# Mutating a nanobody against an iron-molybdenum cofactor biosynthesis domain

The target was a dinitrogenase iron-molybdenum cofactor biosynthesis domain-containing protein from Aquaspirillaceae, possibly just one domain of it.

Target sequence: MHIALTCQNRRTLSAHAGRCRHFLLTDGERFRSVELDISQTLRESMQGGDWSSHPLAGIEVLITAGVGAGLVQGLARHGIRTVISAQSLPASALAEWLADPQGRAAGHPESIGGGGSHCHF

Starting nanobody: QVQLVESGGGSVQAGGSLRLSCAASGYTPSIAYIAWFRQAPGKGDERVAVIVISNGRTNYADSVKGRFTISQDNAKNTVYLQMNSLKPEDTALYYCASLSNDPDYGPEENWGQGTQVTVSS

The nanobody began on the target's helix spanning Pro90 to Ala99, with its CDR3 reaching toward strand residues Leu24 and Phe31. Numbering is sequential along each chain.

All structures and binding changes here were computed rather than measured. Each variant was made from the template, the best design up to that point, and compared with it.

## S100F

Ser100, in the binder's CDR3, only grazed target Ala91. Phenylalanine here ranked worse. No reliable pose emerged, so crowding by the ring is only a guess.

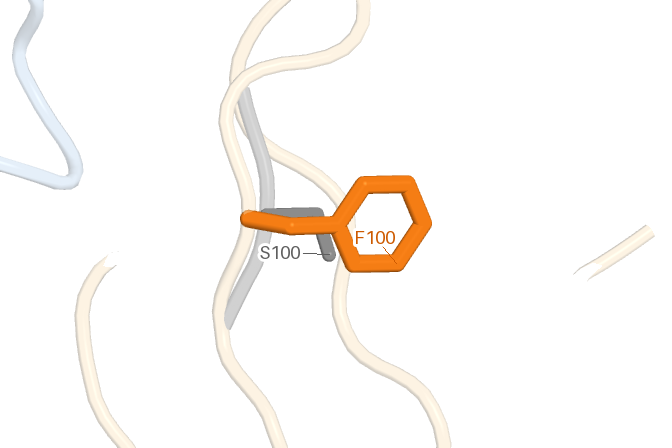
S100F, with no target residue near enough to draw; close-ups show the old side chain in gray, the new in orange and target residues in blue. Throughout, dashed lines are the polar contacts of just the one model drawn; the description keeps to bonds found in a majority of the models.

## P107E

CDR3 Pro107 rested against target Leu24. The mutation to glutamate was predicted to impair binding. The model could not place this variant with confidence, but a carboxylate would probably be costly to bury against a hydrocarbon surface.

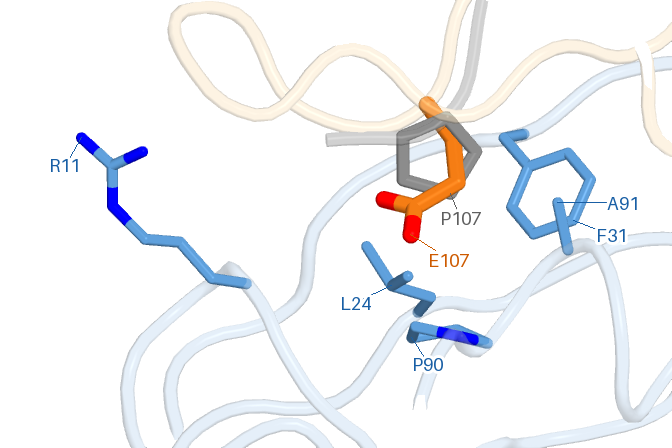
P107E with target Arg11, Leu24, Phe31, Pro90 and Ala91.

## E109K

Glu109 of CDR3 lay against target Arg30. Reversing its charge left the ranking essentially unchanged, and the starting design remained the template. The lysine formed a salt bridge with target Glu29 and a hydrogen bond to the Gly28 backbone, perhaps gaining no more than it paid to shed water.

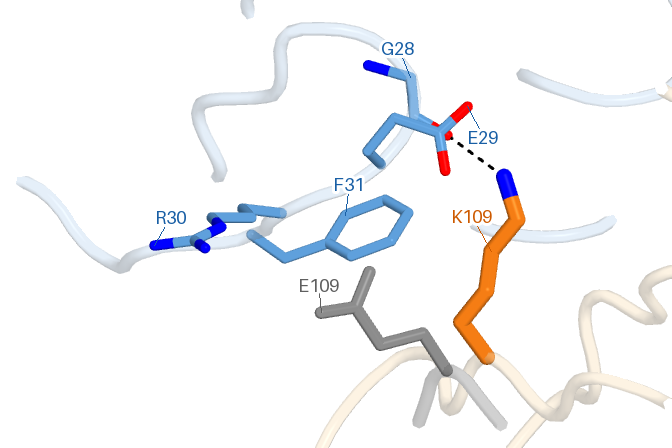
E109K with target Gly28, Glu29, Arg30 and Phe31.

## P107V

Binder Pro107, still against target Leu24, was next replaced with valine. The modelled interaction got stronger, and P107V became the template. Valine contacted target Phe31, Pro90 and Ala91, a nonpolar patch that seems to suit a compact, branched side chain. Elsewhere, binder Asn55 gained a hydrogen bond and Arg57 a salt bridge, both to target Glu96.

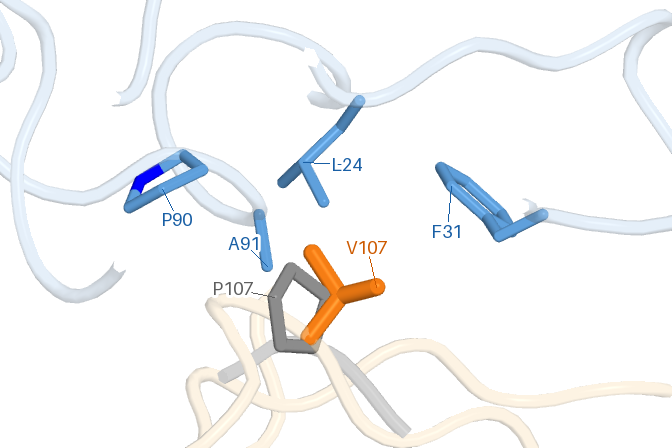
P107V with target Leu24, Phe31, Pro90 and Ala91.

## S54H

Ser54, in CDR2, had no consistent contact with the target. With histidine there, the design ranked worse. Its pose was too uncertain to show why.

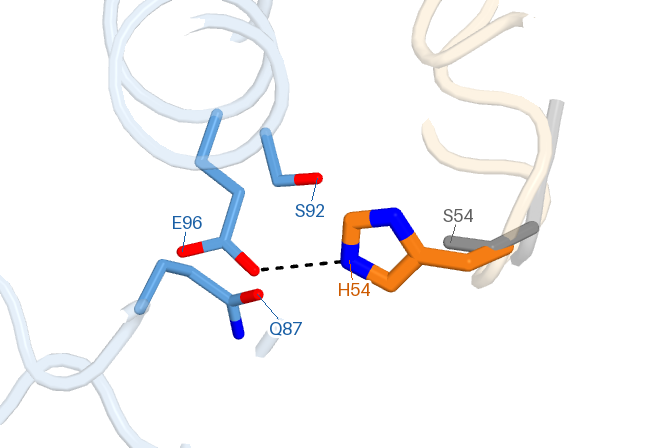
S54H with target Gln87, Ser92 and Glu96.

## Y105Q

CDR3 Tyr105 brushed target Arg10 and Leu24. Glutamine was predicted to improve binding and was carried forward. It touched the same residues just as lightly, while binder Asn59 lost its hydrogen bond to the target's Ala99 backbone, so the contacts did not explain the gain.

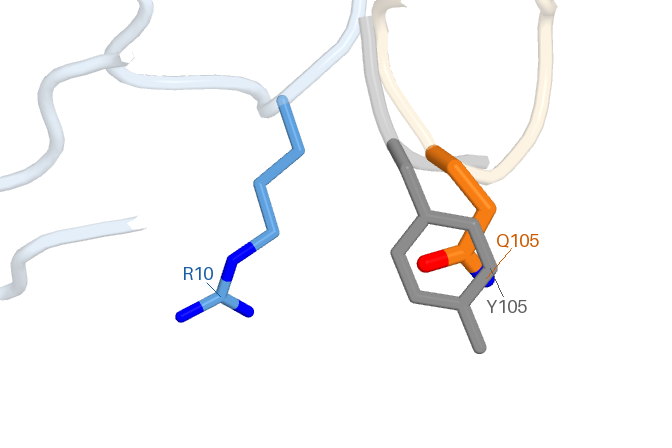
Y105Q beside target Arg10.

## P103R

Pro103 in CDR3 sat against target Arg11. Substituting arginine made the modelled interaction much weaker. The new side chain hardly reached Arg11; repulsion between like charges, or loss of proline's restraint on the loop, may have been responsible.

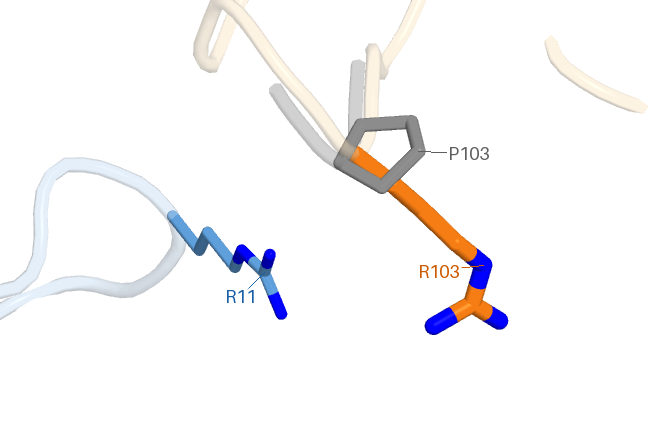
P103R beside target Arg11.

## S54H on P107V/Y105Q

Binder Ser54 still lacked a regular partner when histidine was tried on this template. The variant ranked far worse. His54 did lie against target Glu96 and hydrogen-bond to it, but binder Tyr33, Asp45 and Val50 lost their packing with target Leu94, Glu29 and Leu98, respectively. The local gain apparently came at the expense of the wider fit.

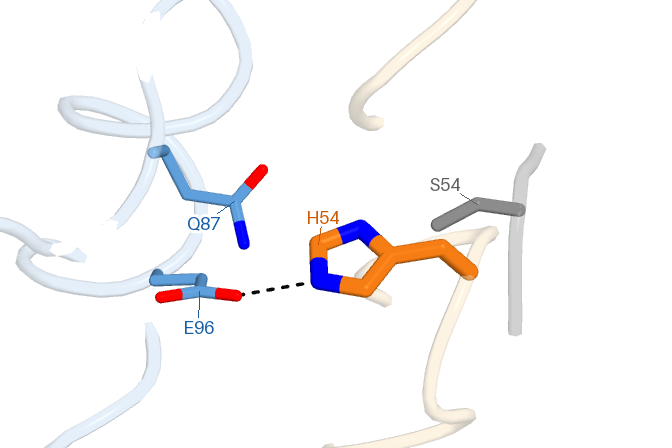
S54H on P107V/Y105Q, with target Gln87 and Glu96.

## A32T

Ala32 of CDR1 nestled against target Ala91. Threonine was predicted to diminish binding greatly. There was no dependable pose to inspect, though a branched side chain may not fit so close to the helix.

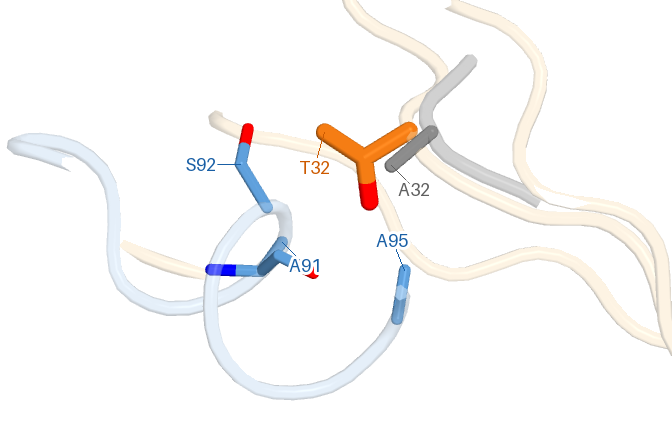
A32T with target Ala91, Ser92 and Ala95.

## S100N

Binder Ser100, at the fringe of target Ala91, was changed to asparagine. The modelled interaction weakened. Asparagine made the same faint contact, but binder Gly106 lost a backbone hydrogen bond with target Arg10, and Val107 came away from Ala91. Since phenylalanine also fared poorly, a small residue here may help CDR3 hold its shape.

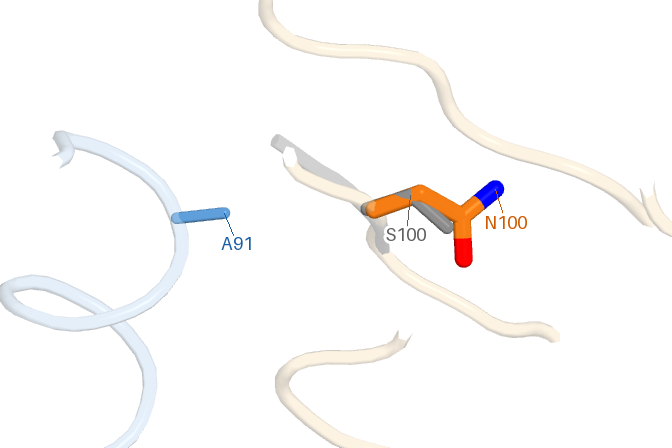
S100N beside target Ala91.

## E109L

In this template, binder Glu109 touched target Arg30 and Phe31 and hydrogen-bonded to the Phe31 backbone. Leucine was predicted to boost binding and joined the template.

The pose shifted, placing Leu109 against target Phe31 and the C-terminal Phe121. Binder Tyr33 left target Leu94 to pack against Phe121 and hydrogen-bond to its backbone, while framework Phe37 moved from target Glu29 to His120. Binder Asp45 also escaped the like charge of Glu29. Leucine probably favored a hydrophobic cluster with the target's tail, which neither glutamate nor lysine had offered.

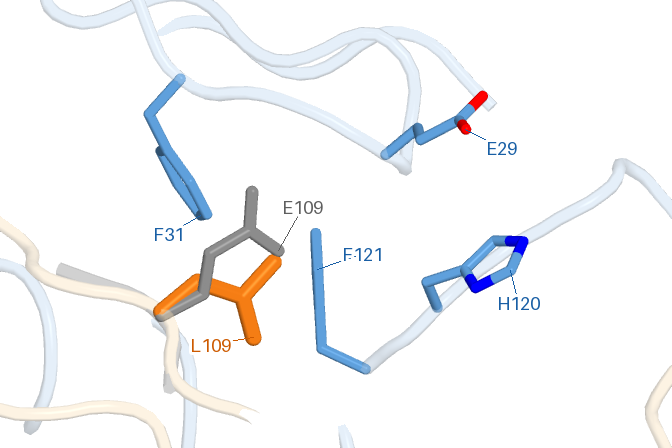
E109L, with the old binder laid onto the new pose, among target Glu29, Phe31, His120 and Phe121.

## V107W

Binder Val107 now contacted target Leu24, Phe31, Pro90 and Ala91. Enlarging it to tryptophan gave a design that ranked much worse. The indole spread across target Leu5, Leu24, Leu25, Thr26, Phe31, Pro90 and Leu94, but the nanobody shifted. Its Tyr33 and Phe37 lost the target's tail, and its Asp45 returned to target Glu29. The ring's bulk seems to have cost more than its extra packing earned.

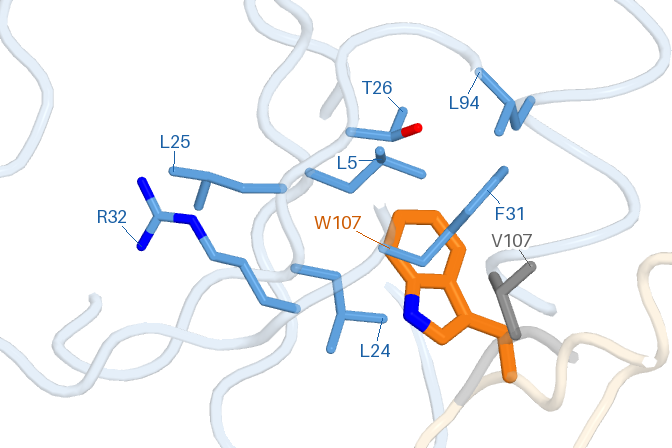
V107W with target Leu5, Leu24, Leu25, Thr26, Phe31, Arg32 and Leu94.

## A32G

Binder Ala32, by now touching target Ala91 and Ser92, was trimmed to glycine. Predicted binding was severely impaired. Again the pose was unresolved, but together with threonine this suggested that a methyl group is the right size, with glycine leaving a gap or loosening CDR1.

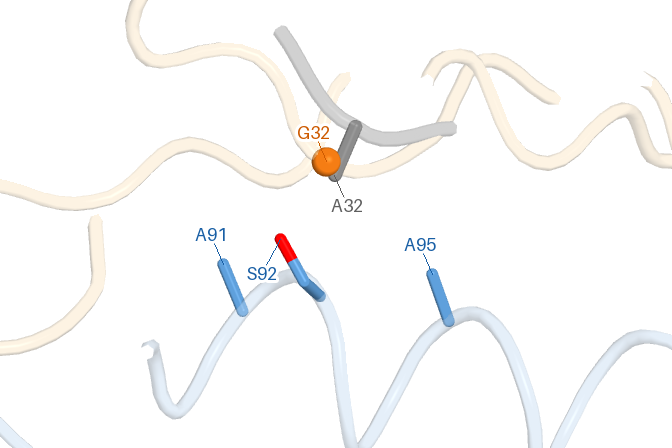
A32G with target Ala91, Ser92 and Ala95.

## S54H on P107V/Y105Q/E109L

Binder Ser54 remained without a stable contact, and histidine was introduced once more. The modelled interaction grew stronger, and the mutation was kept. His54 packed against target Gln87, Ser92 and Glu96 and hydrogen-bonded to Glu96, this time with no losses elsewhere. The pose adopted after E109L had probably positioned CDR2 to accept the ring, as the earlier templates had not.

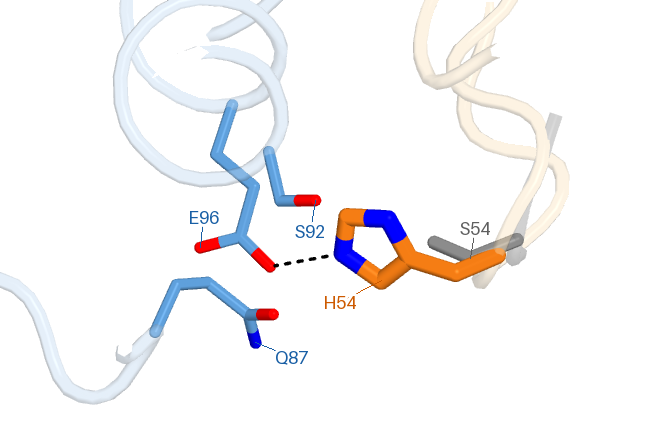
S54H on P107V/Y105Q/E109L, with target Gln87, Ser92 and Glu96.

## L109F

Binder Leu109 lay against target Phe31 and Phe121. Phenylalanine in its place was predicted to diminish binding sharply. The pose moved, and the ring met target Glu29 and Phe31 instead. Binder Tyr33 lost target Phe121, and Ala32 lost Ser92. Being hydrophobic was apparently not enough: the larger, flat side chain seemed unable to fit the cluster as leucine had.

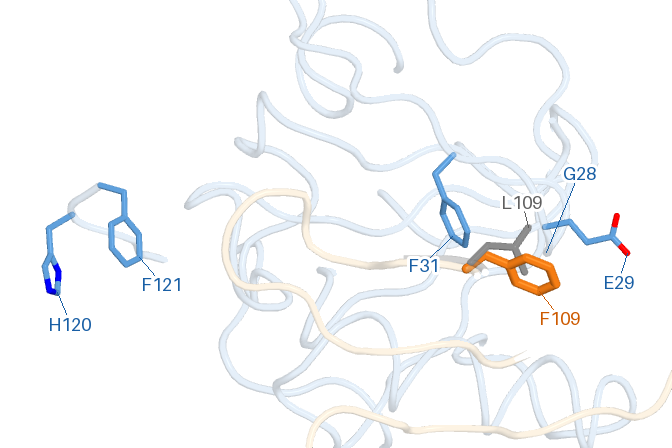
L109F with target Gly28, Glu29, Phe31, His120 and Phe121.

## The S54H/Y105Q/P107V/E109L design

The best design carried S54H/Y105Q/P107V/E109L. It ranked far better than the starting nanobody, and its interface was predicted with confidence.

Final sequence: QVQLVESGGGSVQAGGSLRLSCAASGYTPSIAYIAWFRQAPGKGDERVAVIVIHNGRTNYADSVKGRFTISQDNAKNTVYLQMNSLKPEDTALYYCASLSNDPDQGVELNWGQGTQVTVSS

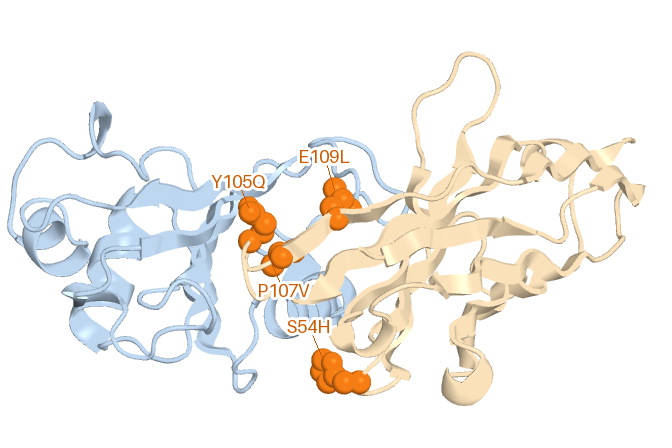
The final complex, with the target in pale blue, the binder in pale orange and the mutated side chains as orange spheres.

## What this target wants

The predictions favor a binder that holds the target's helix, Phe31 and C-terminal tail together. Along the helix, binder Ala32, Tyr33, Val50 and Val52 supplied packing, while Asn101 hydrogen-bonded to target Ala91 and Ser92, and Asn59 to the Ala99 backbone. Binder Leu99, Val107 and Leu109 covered target Phe31. The tail was held by binder Tyr33, Leu99 and Leu109 with framework Phe37, Arg47 and Trp111. Of these interface positions, only 32, 107 and 109 were varied.

Among the binder side chains tried, the model preferred medium-sized aliphatic ones at 107 and 109, alanine at 32, serine at 100 and proline at 103. Glutamine was favored over tyrosine at 105 for unclear reasons, and histidine at 54, facing target Glu96, helped only once Leu109 was present.

The predictions argue against aromatic bulk at binder positions 100, 107 and 109, an acid at 107, arginine at 103, and either growing or shrinking Ala32. Above all, they disfavor new contacts gained by pulling the binder off the target's His120 and Phe121.